# A nanobody against an LTD domain-containing protein

The target, an LTD domain-containing protein (possibly just one domain of it): MRIIAALINPEGHDYGLESVTLLNTTPDSLDLDDWAIVDKNKKRAYLSGSIGAGETLRITLSGKDVQLSNKGGIITLLDRKGLKVDGVSYTKKEASRSGWTMVF

The starting nanobody (VHH), 114 residues long: QVQLVETGGGLVQPGGSLRLSCTASGFTFSNYPMTWYRQAPGKQRELVAVISEAGNRTNYTDSVRGRFTISRDNTKNMVYLQMNSLKPEDTAVYYCNVLDHNSWGQGTQVTVSS

The predicted pose of the binder on its target:
């Protein structure tokens, strides 16, 4: 599992909300129940559903739990046991363009 | 309506090269990250590469990293996949798409066989 993209500043984008796109790098379908996206302030957005082998899945963030800072930040993916599976960082400059998707 | 037309597939020997092209229409192409996916018979469609809206950031699945290059031309609404050092396991139908979009074109067949 990897974090491959994020919509950090969604203003003007058709999606309208912050999001993180995940890639399943394994040959198997994965159940995402109790997996979590964590922001730089250690707030958690818990995931659900499944992601097929080699597929991507966009995780829409409500803003109530995790918020992607426009001043730079870190996005962390935890498995159901709370272990870090992936982490990415972005700068303020990378987050400044509204409506554009960051590719990691 | 998003329309995607993939071309450039064919039959090549192992170690060969192909360049795939994708013509996109029906949306503001330069506002969206683009992808290449592939689907081999009996397998699920899998991500191959992704490119940012401006073309300045890319990523690849590990099996193609260093061999394949995704690029785009926002003036022509085109996305490309340069495939080098092709292997039999690269045999698949290749599809371009907008990232996280679930409507697909016909794709283009790539066959790597001795």
């Amino acid at each position: 599992m990897r974090i491959i993209a994020a919509l950090i500043n969604p203003e003007g984008h058709d999606y309208g909300l912050e999001s993180v796109t995940l890639l399943n790098t394994t040959p198997d379908s994965l159940d995402l129940d109790d997996w979590a996206i964590v922001d730089k302030n250690k707030k958690r957005a818990y995931l659900s559903g499944s992601i097929g082998a080699g597929e991507t899945l966009r995780i829409t963030l409500s803003g109530k739990d995790v918020q992607l800072s426009n001043k730079g930040g870190i996005i962390t993916l935890l498995d159901r046991k709370g272990l870090k599976v992936d982490g990415v960082s972005y700068t303020k400059k990378e987050a400044s363009r509204s409506g554009w998707t960051m590719v990691f | 309506q998003v329309q995607l037309v993939e071309t450039g597939g064919g039959l090549v020997q192992p170690g060969g090269s192909l360049r795939l092209s994708c013509t996109a229409s029906g949306f503001t192409f330069s506002n969206y990250p683009m992808t290449w996916y592939r689907q081999a018979p009996g397998k699920q469609r899998e991500l191959v590469a992704v490119i940012s809206e401006a073309g300045n950031r890319t990523n690849y699945t590990d099996s193609v990293r260093g061999r394949f290059t995704i690029s785009r031309d926002n003036t022509k609404n085109m996305v490309y996949l340069q495939m080098n050092s092709l292997k039999p396991e690269d045999t698949a139908v290749y599809y371009c798409n907008v990232l996280d979009h679930n409507s697909w074109g016909q794709g283009t067949q790539v066959t790597v066989s001795s």

Residues are numbered sequentially along each chain, not by an antibody scheme. All structures and outcomes here were computed, with binding predicted from a model's assessment of the interface and never measured.

The site combined a face of the target's strands, including I4, T21, L23, G54, T56 and R58, with its C-terminal loop, including W100, T101, V103 and F104. The nanobody met the strands with framework residues Y37, E46 and L47 and with CDR3, while CDR1 and CDR2 addressed the loop. Each round mutated the baseline, the best design up to that point.

## CDR1, CDR2 and the target's C-terminal loop

Round 1 introduced P33R/R57L. The nanobody's P33 had rested against target T101, and its R57 had formed a salt bridge with target E94 while lying along M102 and V103. Predicted affinity decreased sharply, and the model could no longer place the nanobody with confidence. A long, charged arginine may not have fitted the proline's space, and leucine could not form the salt bridge, but the two effects were not separated.

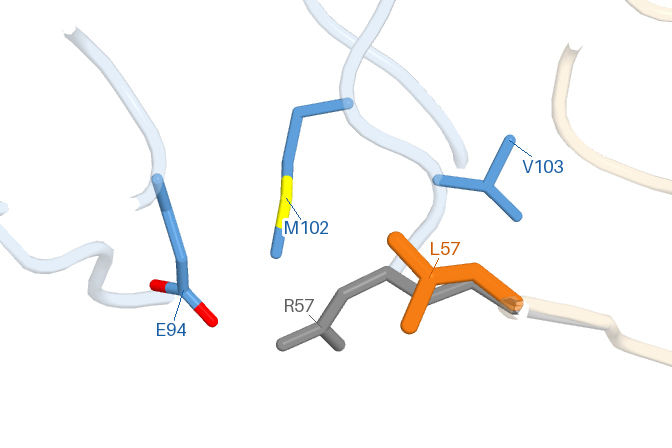
R57L near target E94, M102 and V103, with the variant laid onto the earlier pose (old side chain gray, new one orange, target residues blue). Here and below, any dashes link polar atoms that lie close in one sampled model; a bond that most other predictions lack is treated as absent in the text.

Round 2 combined Y32F/S52V/E53K. Y32 had hydrogen-bonded to target D14, S52 had sat against V103, and E53 had contacted W100 and T101, with a hydrogen bond to the T101 backbone. The variant ranked far worse, again without a reliable pose. It had lost a hydroxyl, gained a branched side chain beside V103 and reversed a charge, so the cause remained open.

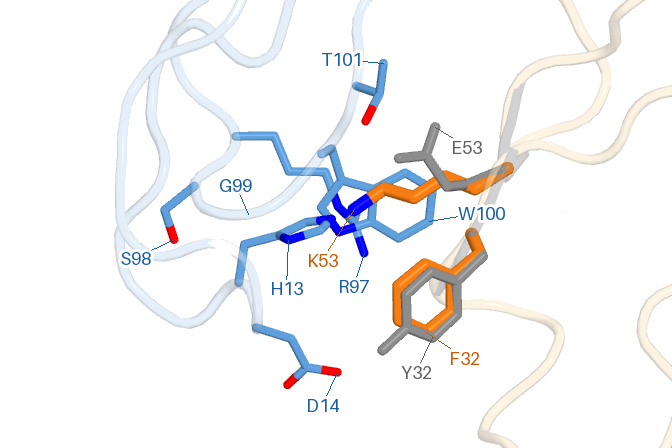
E53K and Y32F, laid onto the earlier pose, with target H13, D14 and R97 through T101.

In round 3, S30L replaced a CDR1 serine that only grazed target W100. Computed binding stayed about level, and the serine was retained. The leucine found no lasting contact, suggesting that this position lay too far out to bury a hydrophobic group.

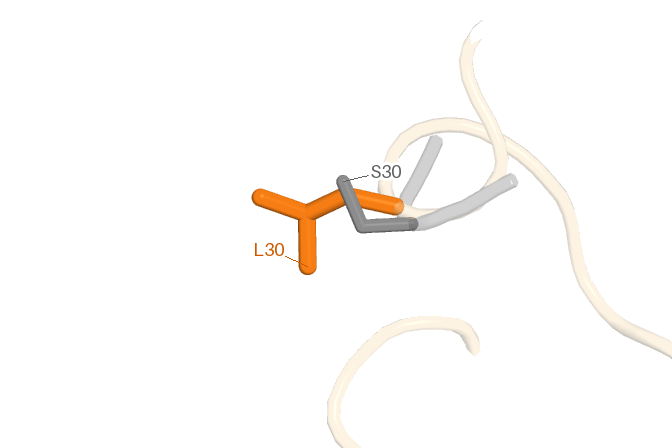
S30L, with no target residue near enough to be drawn.

Round 4 tried E53Y, replacing the glutamate that touched target W100 and bonded to the T101 backbone. The design ranked about the same and was not adopted. Tyrosine lay against W100 but gave up T101, and the nanobody's R57 lost touch with target M102. Either aromatic packing offset those losses or they had been worth little.

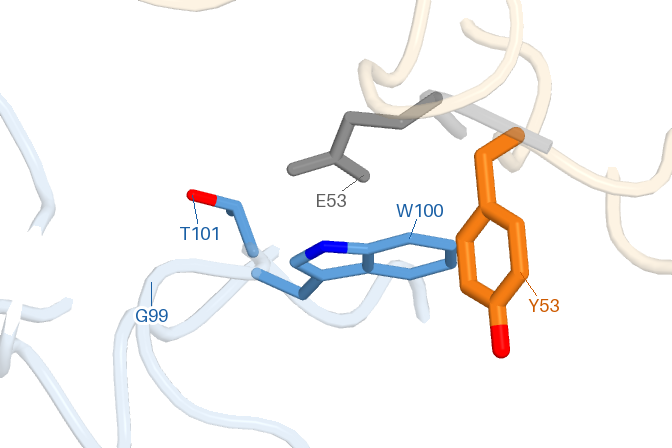
E53Y beside target G99, W100 and T101.

## The CDR2 strand facing V103

Round 5 made V50F, at a valine that nestled against target V103. Computed binding went down steeply, and no dependable complex emerged. A phenyl ring was probably too large for a space that valine already filled.

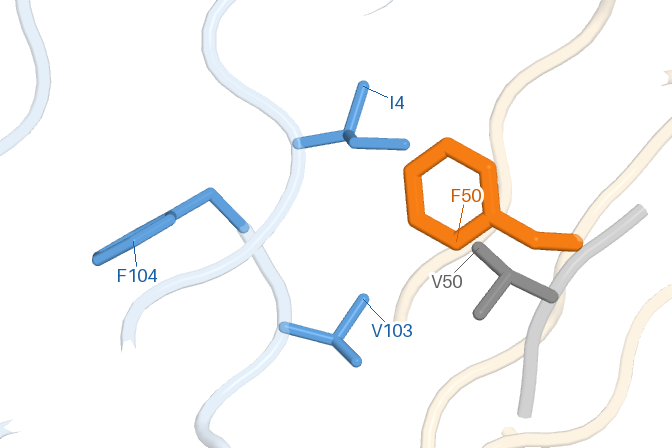
V50F with target I4, V103 and F104.

Round 6 paired I51T/L99A. I51 had only brushed target V103, while L99, in CDR3, had made a backbone hydrogen bond to target Y15. The pair was far inferior by the score and left the binding mode uncertain. The contacts did not explain this, since alanine retains the backbone groups. Position 51 usually points into a nanobody's core, so either substitution might have removed packing that supported a loop.

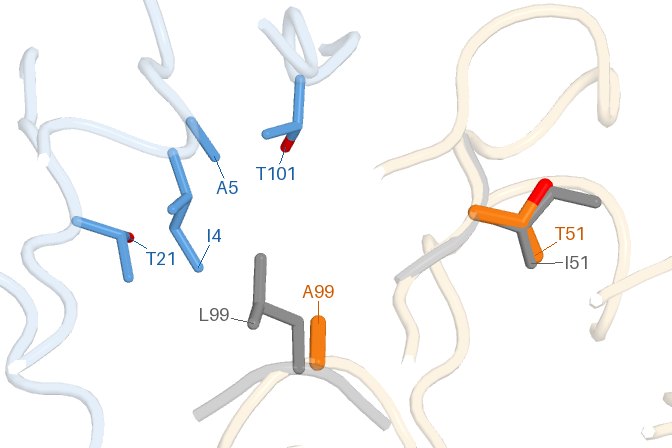
L99A and I51T, laid onto the earlier pose, with target I4, A5, T21 and T101.

Round 7 shortened the valine against target V103 with V50A. Predicted affinity decreased. Alanine scarcely reached V103, and new contacts between the nanobody's N59 and target F104, including a hydrogen bond to its backbone, did not compensate. Together with V50F, this suggested a size-selective hydrophobic contact, with alanine too small and phenylalanine too big. The starting sequence remained the baseline.

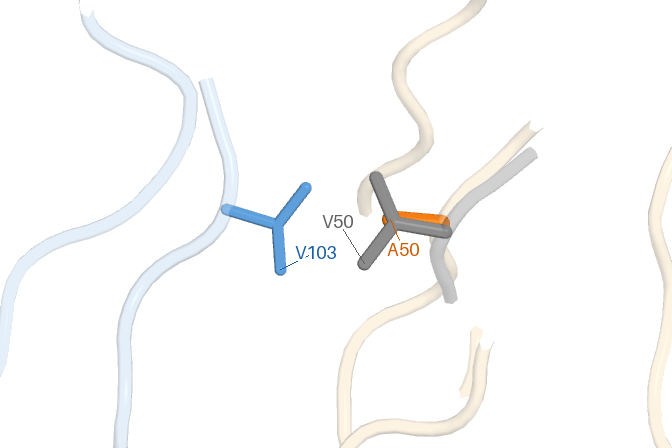
V50A opposite target V103.

## The loops around W100 and T101

Round 8 tested Y32R, removing the tyrosine that hydrogen-bonded to target D14. The variant ranked better and became the baseline. Arginine made no persistent target contact, although the nanobody's N59 gained a hydrogen bond to the backbone of target F104. Longer-range attraction to D14 or a small shift in pose might have helped, but the contacts did not settle it. The tyrosine's hydrogen bond was evidently dispensable.

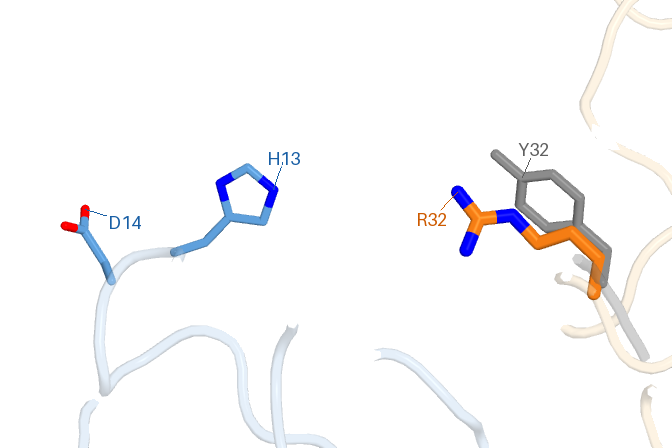
Y32R near target H13 and D14.

Round 9 brought S30V/S52D, at serines that lightly touched target W100 and sat against V103, respectively. Predicted affinity was essentially unchanged, and neither mutation was kept. Valine at 30 stayed clear of the target, as leucine had, and aspartate at 52 preserved the V103 contact. That contact apparently did not require serine in particular.

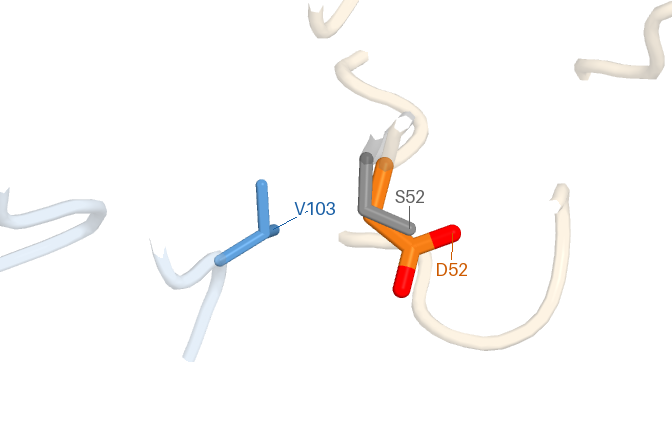
S52D against target V103.

Round 10 changed CDR2 with E53P/N56E/R57K. E53 had held target W100 and T101, N56 had no stable partner, and R57 had bridged to E94 and lain along M102 and V103. Computed binding went up, and all three mutations were carried forward.

P53 kept the W100 contact, E56 had no regular partner, and K57 only skimmed V103 and F104. Elsewhere, the nanobody's Q44 traded a hydrogen bond to the backbone of target A53 for one to E55, and its L99 settled against T21. Proline may have stiffened the loop while offering a nonpolar ring to the tryptophan, though no single mutation could be credited. The gain came despite losing both the salt bridge and position 53's hydrogen bond.

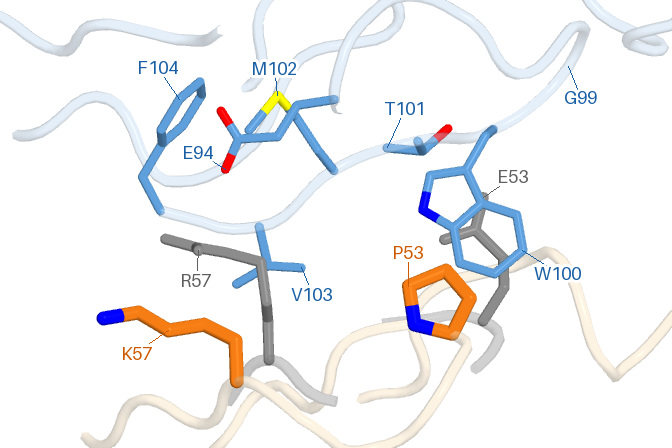
R57K and E53P with target E94 and G99 through F104.

Round 11 trimmed two side chains with P33A/S52G. In this baseline P33 touched target T101 and V103, and S52 touched V103. The pair was superior by the score and became the new baseline.

A33 stayed against T101, while G52 made only slight contact with V103. The nanobody's N31 now met target G99 and formed a backbone-to-backbone hydrogen bond with T101, and P53 also reached T101. Smaller residues plausibly let the target's loop approach closely enough for main-chain pairing, although their separate contributions were unknown.

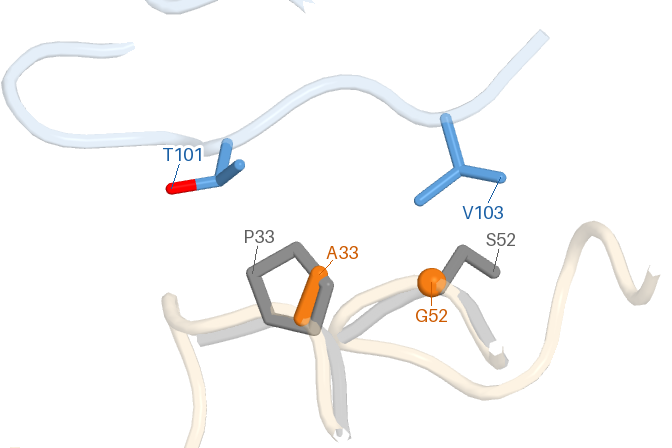
P33A and S52G beside target T101 and V103.

Round 12 made N31Q/P53N. N31 had lain against target G99 and W100 and paired with the T101 backbone, and P53 had contacted W100 and T101. The change was expected to reduce affinity and was dropped. Q31 only brushed G99 and W100, without the backbone bond, and N53 retained just W100. The nanobody also lost the contacts of A33 with T101, A54 with W100 and L99 with T21. A longer amide, the loss of proline's rigidity, or both may have loosened the fit.

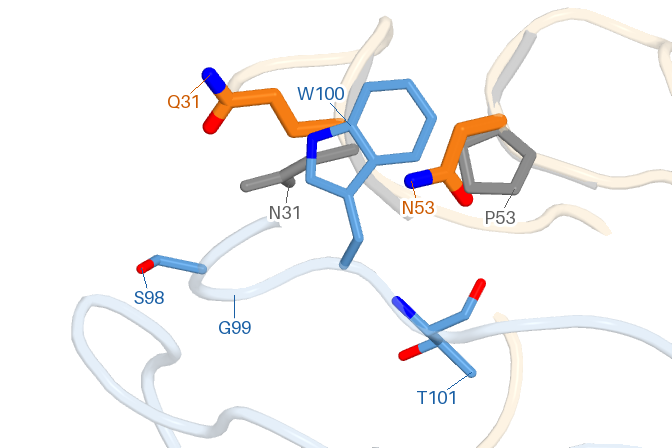
N31Q and P53N along target S98, G99, W100 and T101.

Round 13 introduced P53Y alone, replacing the proline against target W100 and T101. It ranked far worse, so proline stayed. Tyrosine reached target R97 and W100, but the nanobody's N31 lost G99 and its backbone bond to T101, and A33 lost T101 as well. Tyrosine here had been neutral in round 4, before that backbone pairing existed. Its bulk, or the absence of proline, seemed costly once the loops were closely fitted.

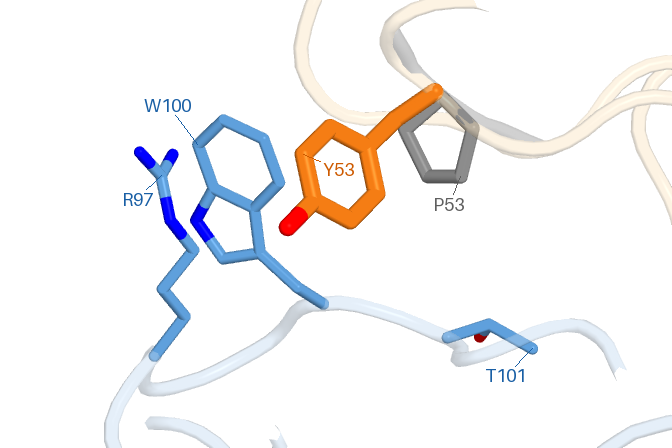
P53Y with target R97, W100 and T101.

## CDR3 and the far end of CDR2

Round 14 combined E56F/D100E. The nanobody's E56 had just grazed target W100, while its D100 had hydrogen-bonded to T21 and rested against T21 and R58. Predicted affinity decreased, and the baseline stood. F56 found no steady partner. E100 kept R58 and reached Y15 and T101, hydrogen-bonding to the latter, but left T21. The extra methylene may have carried the carboxylate past its better partner, though an exposed phenylalanine could also have contributed.

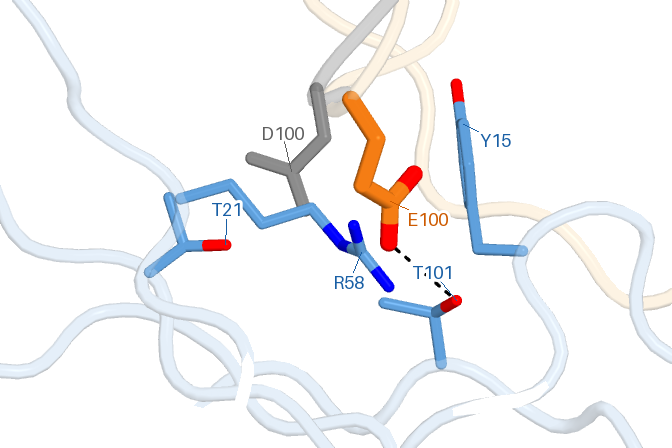
D100E among target Y15, T21, R58 and T101.

Round 15 tested N59M, at the asparagine bonded to the backbone of target F104. Computed binding hardly moved, and asparagine was retained. Methionine instead lay against target I4 and L23, apparently exchanging a polar contact for hydrophobic ones of similar worth.

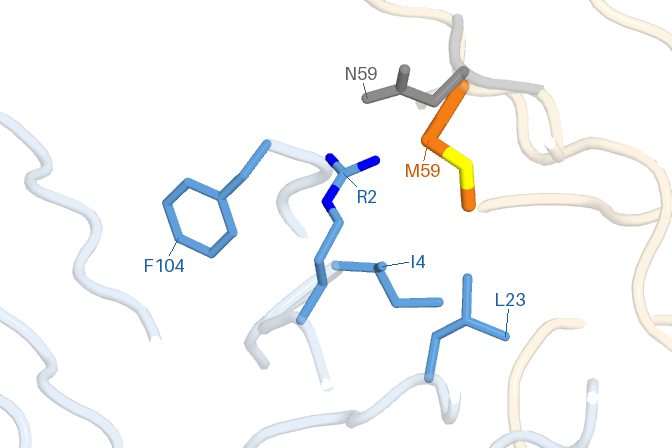
N59M with target R2, I4, L23 and F104.

Round 16 used T58A/N59M, changing that asparagine along with a threonine that had no consistent target contact. This too ranked about level with the baseline and was not kept. M59 again met target I4 and L23, and A58 stayed out of contact, suggesting that the side chain at 58 mattered little.

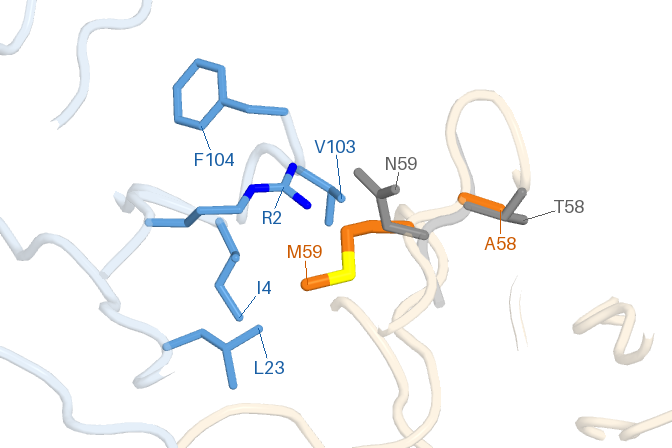
N59M and T58A with target R2, I4, L23, V103 and F104.

## What this target wants from a binder

The best design came from round 11 and carried Y32R/P33A/S52G/E53P/N56E/R57K. It ranked far better than the start, with a confidently predicted interface.

Its sequence: QVQLVETGGGLVQPGGSLRLSCTASGFTFSNRAMTWYRQAPGKQRELVAVIGPAGEKTNYTDSVRGRFTISRDNTKNMVYLQMNSLKPEDTAVYYCNVLDHNSWGQGTQVTVSS

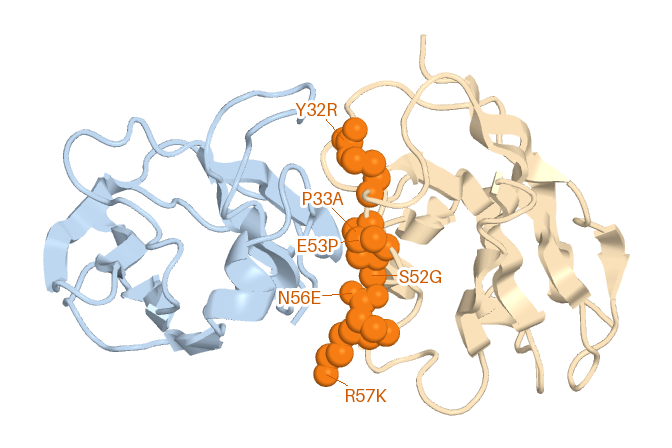
The final complex, with the target pale blue, the nanobody pale orange and side chains that differ from the start as orange spheres.

The predictions favored a close fit to the target's G99 through F104 loop. On the nanobody, that meant compact A33 and G52, a rigid P53 against target W100 and T101, and N31 pairing with the T101 backbone. Position 50 was best served by a medium-sized hydrophobe, valine, against target V103. Arginine was preferred to tyrosine at 32, without a clear contact to explain it. Position 59 accepted either asparagine bonding to the F104 backbone or methionine against I4 and L23.

On the strands, the favored design retained D100's short acidic side chain by target T21 and R58, with L99 against T21. In the framework, Y37 hydrogen-bonded to target T56, Q44 bonded to E55, E46 met G54, and L47 covered L23 and T56 while pairing with the G54 backbone. These framework positions were never varied, nor was R65, which sat near the like charge of target R2.

The predictions argued against enlarging or shrinking V50, and against tyrosine at 53 once the loops fitted closely. Arginine at 33, glutamine at 31, glutamate at 100 and I51T/L99A also warranted caution, though each was tested only in combination. Hydrophobes at position 30 brought no predicted benefit, and the salt bridge to target E94 was not needed.